A protein surface that mixes acidic side chains, exposed hydrophobic groups and glycine-rich loops makes conflicting demands on a binder, which must cover the nonpolar patches while replacing the hydrogen bonds that polar groups make with water. The site considered here, on a bacterial DUF4926 domain-containing protein, poses this problem to an antibody Fv.

The target sequence is: MDKTLNPYVVVRVLRLVGQADDYDGWGVNQRAPAVGDMGTLLDVLAAPGVADRYVVESSDGNGTTVWLGDFLADELEVVQTA

The starting Fv is: VH: EVQLVQSGAEVKKPGASVKVSCKASGYTFTDYNMHWVRQAPGQGLEWIGYIILVLNLKTYRRKFQGRVTMTADTSTSTVYMELSSLRSEDTAVYYCARGHNLGRESAFDYWGQGTLVTVSS VL: DVQVTQSPSSLSASVGDRVTITCRSSQSRRYAIGYNRLSWYLHKPGKAPQLLIYEASTRYSGVPDRFSGSGSGTDFTLTISSLQPEDFATYYCQQYIYGPVTFGQGTKVEIK

Modelled complex:
């Protein structure tokens, strides 16, 4: 399995297939995710018969959550540092 | 043996702040997330937020955003929760609780003994 | 907003009775219903809560086998097959996927 599935990979939001409240899974978001936002992959949710979902957090300079949401794989791209 | 030991009871006036500590032992401190949960008298359990220790990331339930700050000191394996602008409805027993796995979405397998914070009107 | 509702709010029972507590999540609008991220806790006054069941049906280490969890999606059940004196307590379910992390209102199990 490549590094795109490991925790702490940086990702960018490519598209949003859901509505804004579909990404507020923990009720913690200060704002909804937007296309182009960057975040850290924290976990992968998997279950039989259910598409995998990727838990991503975007935070401010103090490490405090701006948004925390679940995404489909095609909503995200891995951002790799050079 | 996993233990979470919290600081002692506090009595505060409205408008003050309180800082509750939770010292962990018996496991690798940064491998697990730490949550805070409270129970007001006669009420159920209410989640406040959590800290991802390995990343130093903090997530707070919306109703507490702006009033709560969670920090950690890895050299003493201690997590702190500070709640400011206290109101009488903040009177509760405050618990720290460890997530049962390394992921952010966990049940809570070990809990501190609780810290009673009383805010007298 | 996601709500977690327990039933009943209280019950009276005798040692040896079979007890059933239900928990219903309003999470039905999300794709992750099949993830079954629901746990059960036992809570006694003056003590910390104790984890009994996680992921709907997995018994936590050291928990007696008289405790069992079942259900999926939005409807979950905790069963105590033969109530013991130490089981008189308040029980909480907790949902920990989609919606805020929330606890049910609690079910108080009292001696009859």
């Amino acid at each position: 399995m490549d590094k795109t599935l490991n925790p702490y990979v940086v990702v960018r939001v490519l598209r949003l297939v859901g509505q804004a409240d579909d990404y507020d899974g923990w009720g913690v978001n200060q704002r909804a995710p937007a296309v182009g936002d960057m975040g850290t992959l924290l976990d992968v949710l998997a279950a039989p018969g259910v598409a995998d979902r990727y838990v991503v957090e975007s935070s401010d300079g103090n490490g405090t959550t701006v948004w925390l949401g679940d995404f489909l794989a095609d909503e995200l791209e891995v951002v790799q540092t050079a | 043996e996993v233990q979470l030991v919290q600081s002692g009871a506090e009595v505060k006036k409205p408008g003050a702040s309180v800082k509750v500590s939770c010292k962990a032992s018996g496991y690798t401190f940064t491998d697990y997330n730490m949550h805070w949960v409270r129970q007001a008298p006669g009420q159920g359990l209410e989640w406040i937020g959590y800290i991802i220790l390995v990343l130093n990331l903090k997530t707070y339930r919306r109703k507490f955003q702006g009033r709560v700050t969670m920090t950690a000191d890895t050299s003493t394996s201690t997590v702190y929760m500070e709640l400011s602008s206290l109101r009488s409805e903040d009177t509760a027993v405050y618990y720290c609780a460890r997530g049962h796995n390394l992921g952010r979405e966990s049940a809570f397998d070990y809990w501190g003994q609780g810290t009673l914070v009383t805010v007298s009107s | 907003d996601v709500q977690v509702t327990q039933s009943p709010s209280s019950l009276s029972a005798s040692v040896g009775d079979r007890v059933t507590i239900t928990c219903r999540s309003s999470q039905s609008r999300r794709y992750a219903i099949g993830y079954n991220r629901l746990s059960w806790y036992l809570h006694k006054p003056g003590k910390a809560p104790q984890l009994l069941i996680y992921e709907a049906s997995t018994r936590y280490s050291g928990v007696p086998d008289r405790f069992s969890g079942s259900g999926s999606g939005t409807d979950f059940t905790l069963t105590i097959s033969s109530l013991q004196p130490e089981d008189f307590a308040t029980y909480y379910c907790q949902q920990y996927i989609y919606g805020p992390v929330t606890f049910g209102q609690g079910t108080k199990v009292e001696i009859k």

Numbering is sequential along each chain, and binder residues are marked heavy or light. Each variant is compared with the parent sequence, the best design up to that point. However plausible, all the structures and binding effects described are computed, and none is measured.

The variant heavy K58A + light I97V is predicted to bind much more weakly. In the parent sequence, heavy K58 in CDR-H2 hydrogen-bonds through its side chain to the backbone of target N62, and through its main chain to target G63 and T65, whereas light I97 only grazes target L45. The variant cannot be placed reliably; losing the lysine is the likelier cause, but the edits are not separated.

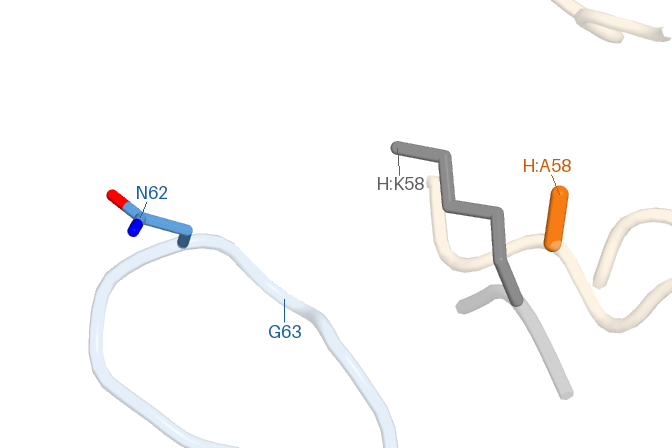
Heavy K58A beside target N62 and G63, with the old side chain gray, the new one orange and target residues blue. In every panel, a dashed line is a polar contact in that particular model; some don't hold up in repeat predictions, and the text doesn't count them.

With heavy L57Y, predicted affinity is lower. The leucine rests against target G63, and a rigid aromatic ring may fit poorly beside that loop, although there is no dependable model of the new contacts.

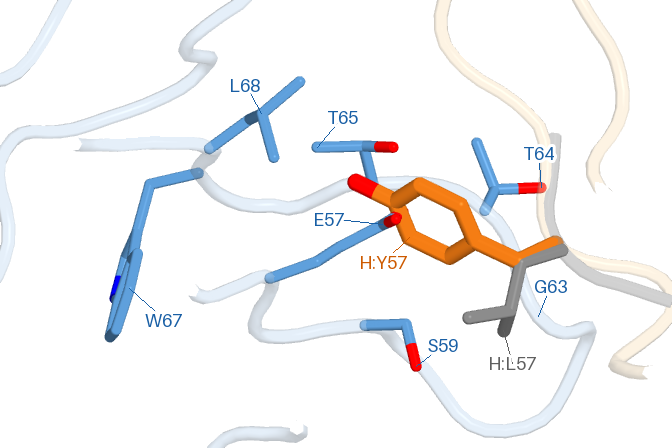
Heavy L57Y laid onto the parent pose, near target E57, G63 and T65.

Heavy K58S + light Y35I is expected to be a weaker binder. Serine is probably too short to reach target N62, while isoleucine lacks the hydroxyl of light Y35, which bonds to the backbone of target L45 as the ring covers target L45, A46 and A47. The binding mode becomes uncertain, and either loss could contribute.

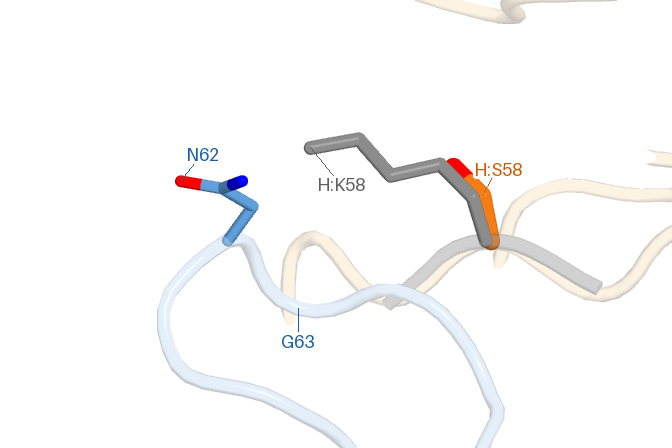
Heavy K58S with target N62 and G63.

With light G99H, the modelled interface deteriorates. The glycine makes a main-chain hydrogen bond with target G25, whereas histidine loses it and merely brushes target W26 and L68. This suggests that CDR-L3 does not easily accommodate a side chain here.

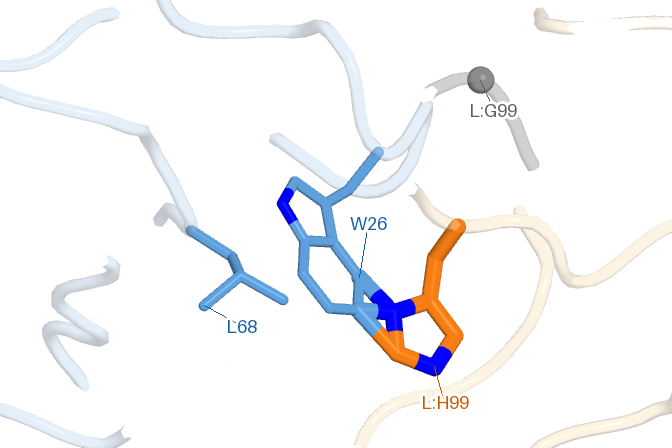
Light G99H near target W26 and L68, with the parent laid onto the new pose.

For heavy K58S alone, predicted binding is much weaker. No reliable pose emerges, and the single edit implicates the lysine side chain, whose bond to target N62 may steady the adjoining backbone pairing. The contacts do not explain why the penalty is milder alongside light Y35I.

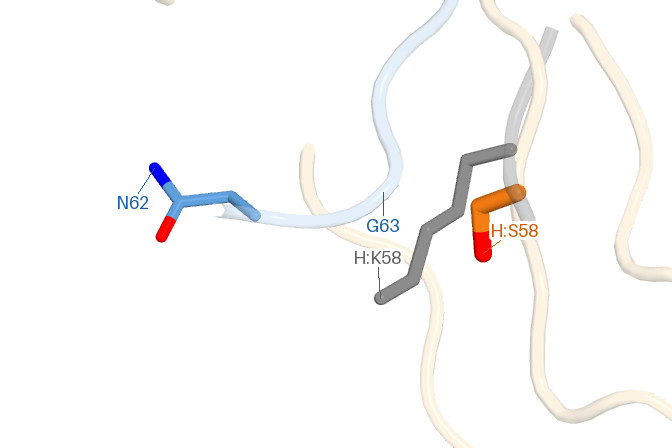
Heavy K58S laid onto the parent pose, beside target N62 and G63.

Heavy I52L + light G99I is predicted to bind more weakly. One edit reshapes the CDR-H2 side chain touching target L42, and the other puts a branched residue where glycine pairs with target G25. Crowding in CDR-L3 would agree with the histidine result, but the pose is unresolved and neither edit is isolated.

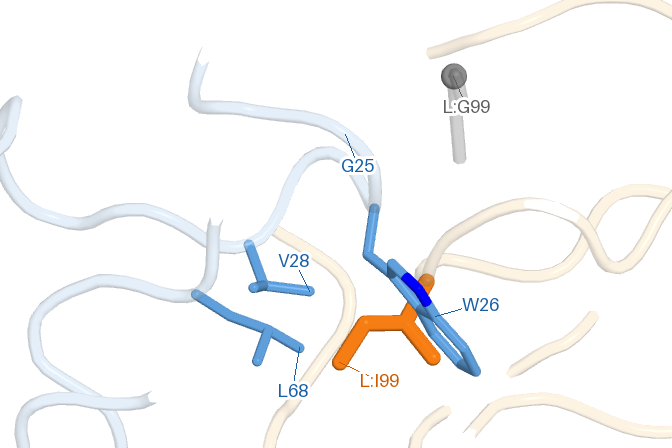
Light G99I laid onto the parent pose, among target G25, W26, V28 and L68.

For heavy I52T, predicted affinity is lower. Threonine keeps the branching of isoleucine but is smaller and polar, so it is probably a poorer partner for target L42. Its own contacts cannot be assigned with confidence.

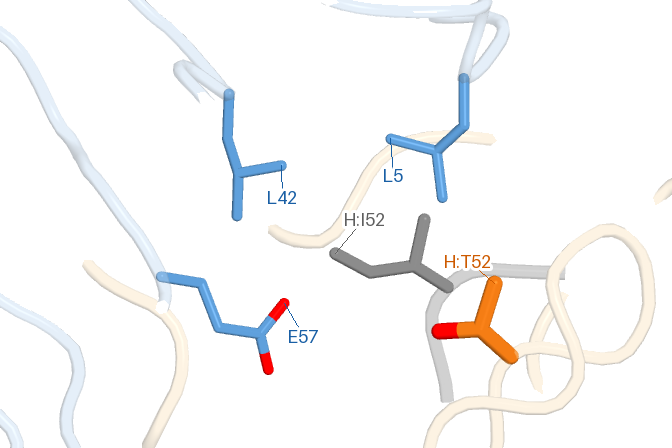
Heavy I52T with target L5, L42 and E57.

Heavy K58E + light G99Q is expected to be a much weaker binder. Glutamate cannot replace lysine as a hydrogen-bond donor to target N62 and brings negative charge to an acidic surface, while glutamine adds bulk beside target G25. Both may matter, but no trustworthy geometry is available.

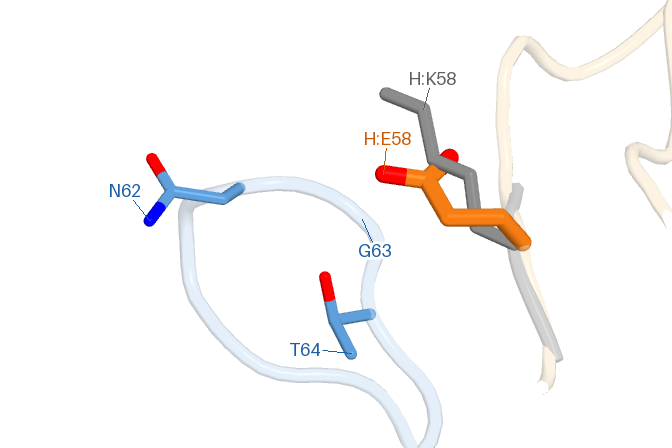
Heavy K58E laid onto the parent pose, near target N62, G63 and T64.

Heavy R104T + light I33Y is predicted to bind much more tightly. In CDR-H3, heavy R104 lies against target W26, L42 and L68; threonine retains target L42 and hydrogen-bonds to target D43 through both hydroxyl and backbone. In CDR-L1, light I33 has no lasting contact, whereas tyrosine lies among target L45, A46, V50 and R53 and bonds to the backbone of target A51.

Nearby, light R29 and R30 gain salt bridges to target D22 and D70 respectively, while light Y35 releases target L45 and A46. Both new residues combine packing with hydrogen bonding, so either may account for the gain. The pair is carried into the parent sequence.

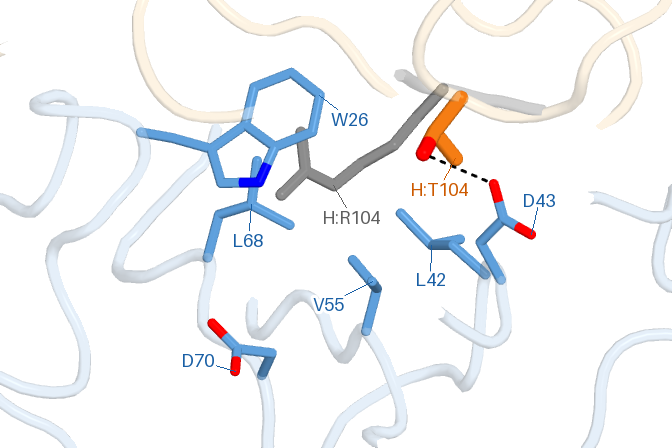
Heavy R104T among target W26, L42, D43 and L68.

With heavy L57I + light Y98R, the modelled interface improves. The isoleucine keeps the leucine's contact with target E57 but leaves target G63. In CDR-L3, arginine replaces the tyrosine's hydrogen bond to target D70 with a salt bridge and reaches target W26. That pairing may offset the like charge of nearby target R53 and the loss of the light R29 and R30 salt bridges, although neither edit is tested alone. Both are retained.

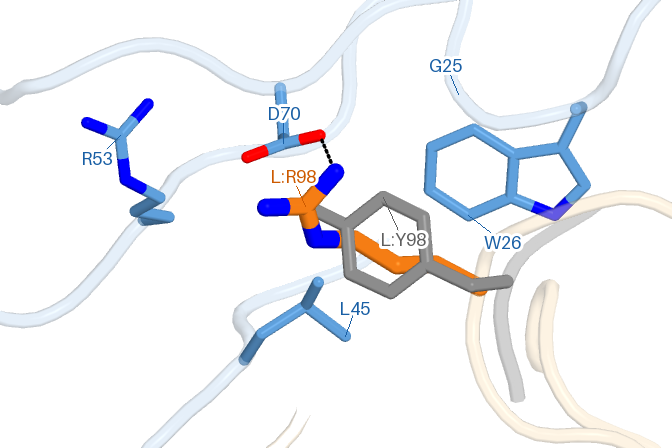
Light Y98R with target W26, L45, R53 and D70.

For heavy D31W + light P100L, predicted binding is much weaker. Heavy 31 in CDR-H1 makes no persistent contact in either form, and leucine at light 100 touches target W26 as proline does. The pose shifts, however, and heavy T104 loses its backbone bond to target D43 and its packing against target W26. Proline may help to shape CDR-L3, but the tryptophan could also be responsible.

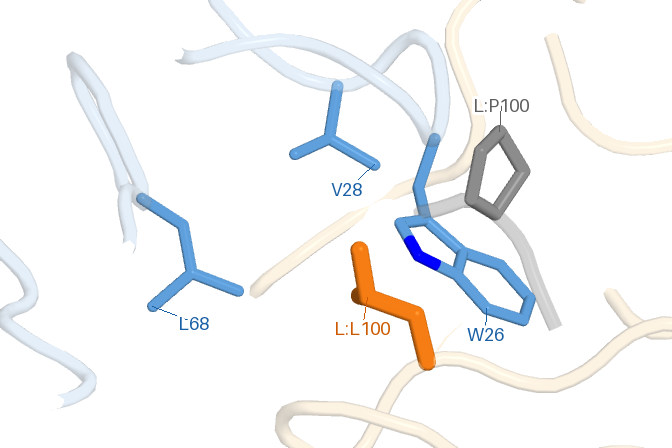
Light P100L near target W26, V28 and L68, with the parent laid onto the new pose.

Heavy Y32Q + heavy T104R is predicted to bind more weakly. Neither residue at heavy 32 engages the target steadily. The restored arginine gives up the threonine's bonds to target W26 and D43 and finds no stable partner, and the Fv moves, with light R37 now pairing with target D43. This supports a compact polar residue at heavy 104 without isolating its effect.

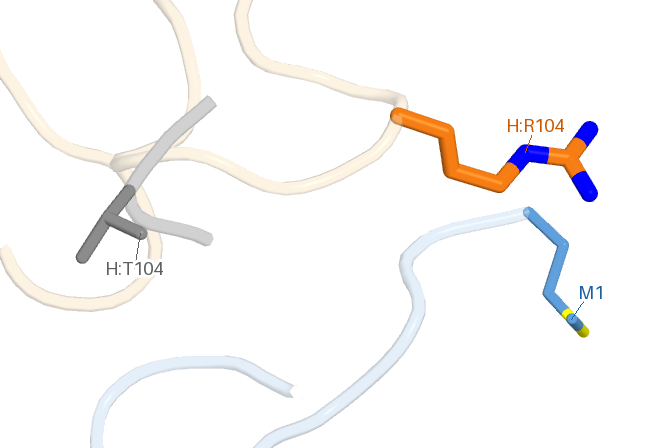
Heavy T104R and target M1, with the parent laid onto the new pose.

With heavy N56Y + heavy T59Q, predicted affinity is much lower. Heavy 56 only skims target G63 in either form, and glutamine preserves the threonine's packing against target V28 and T65 and its bond to the latter. Light R98 trades packing on target L45 and D70 for target G25, but the contacts do not explain so large a penalty.

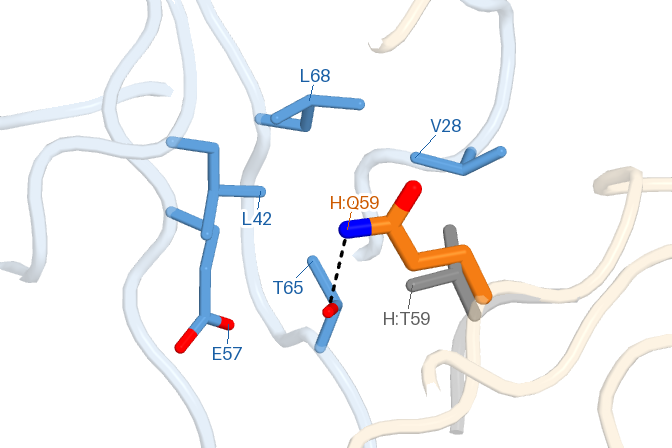
Heavy T59Q among target V28, L42, E57 and T65.

Heavy I52F leaves predicted binding essentially unchanged, and is not adopted. The ring keeps the contact with target L42 and adds one with target Y8. Set beside the threonine result, this suggests that nonpolar bulk is useful here, with no reward for exceeding isoleucine.

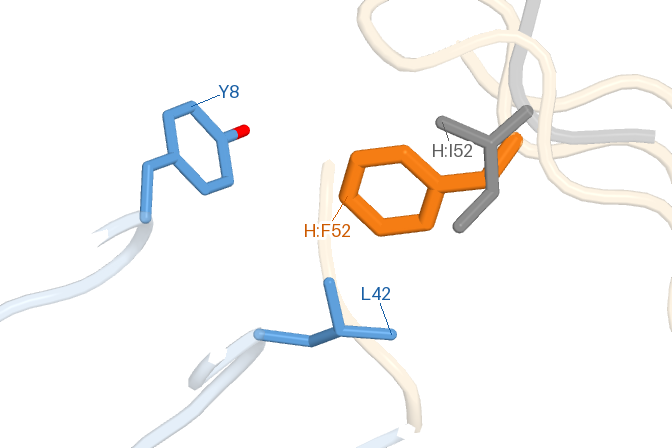
Heavy I52F with target Y8 and L42.

Heavy K58M + light G99A is expected to be a much weaker binder. Methionine approximates the length of lysine but lacks the amine that bonds to target N62, and alanine enlarges a glycine that now only grazes target G25 and W26. The pose is uncertain and the edits are confounded, but the result fits a need for the amine.

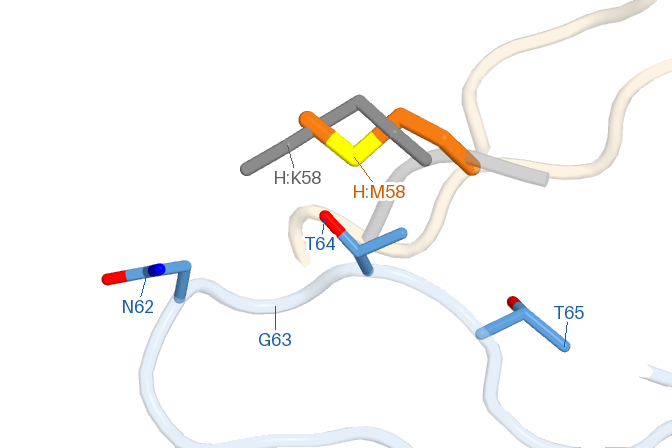
Heavy K58M laid onto the parent pose, beside target N62, G63, T64 and T65.

For heavy I57R, predicted affinity is about the same. Simple packing against target E57 gives way to a salt bridge with it, a hydrogen bond to target T40 and contact with target G63. The cost of desolvating and ordering arginine may cancel these gains, and the parent sequence keeps isoleucine.

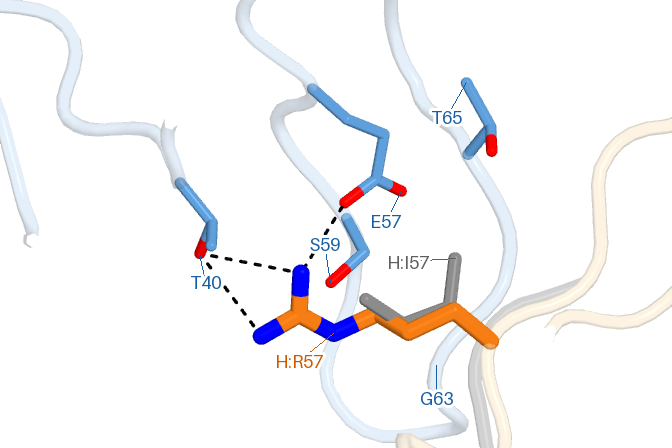
Heavy I57R with target T40, E57 and G63.

With light V101G, predicted binding is stronger, and the edit is kept. Neither residue at this CDR-L3 position contacts the target consistently, while light R98 shifts its packing from target L45 and D70 to target G25. Glycine may relax the loop, but the contacts alone do not account for the gain.

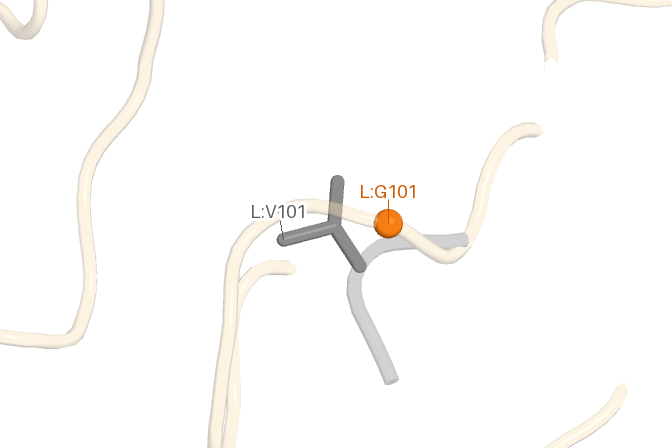
Light V101G, with no target residue close enough to be drawn.

The best design overall carries heavy L57I + heavy R104T + light I33Y + light Y98R + light V101G. It is predicted to bind much more tightly than the starting Fv, and its interface is modelled with confidence.

Its sequence is: VH: EVQLVQSGAEVKKPGASVKVSCKASGYTFTDYNMHWVRQAPGQGLEWIGYIILVLNIKTYRRKFQGRVTMTADTSTSTVYMELSSLRSEDTAVYYCARGHNLGTESAFDYWGQGTLVTVSS VL: DVQVTQSPSSLSASVGDRVTITCRSSQSRRYAYGYNRLSWYLHKPGKAPQLLIYEASTRYSGVPDRFSGSGSGTDFTLTISSLQPEDFATYYCQQYIRGPGTFGQGTKVEIK

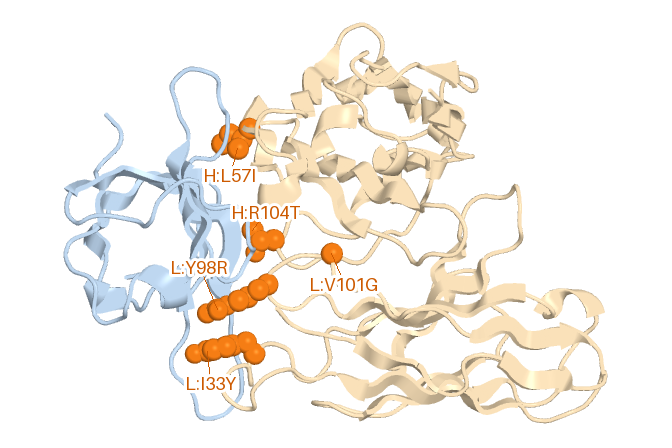
The final complex, with the target pale blue, the binder pale orange and side chains that differ from the start as orange spheres.

The predictions favor a binder that pairs CDR-H2 with target residues 62 to 65, using lysine at heavy 58 beside threonine at heavy 59, and that offers target L42 and Y8 nonpolar side chains at heavy 52, 54 and 55. Framework heavy R62 adds a salt bridge to target D24. On the evidence of paired edits, they also favor a small hydroxyl residue at heavy 104 for target D43, tyrosine at light 33 across target L45 to R53, and arginine at light 98 for target D70. CDR-L3 fares best with glycine at light 99 and 101 around the proline. The predictions discourage replacing heavy K58, enlarging light G99, and placing threonine at heavy 52 or tyrosine at heavy 57, and they do not reward additional contacts for their own sake.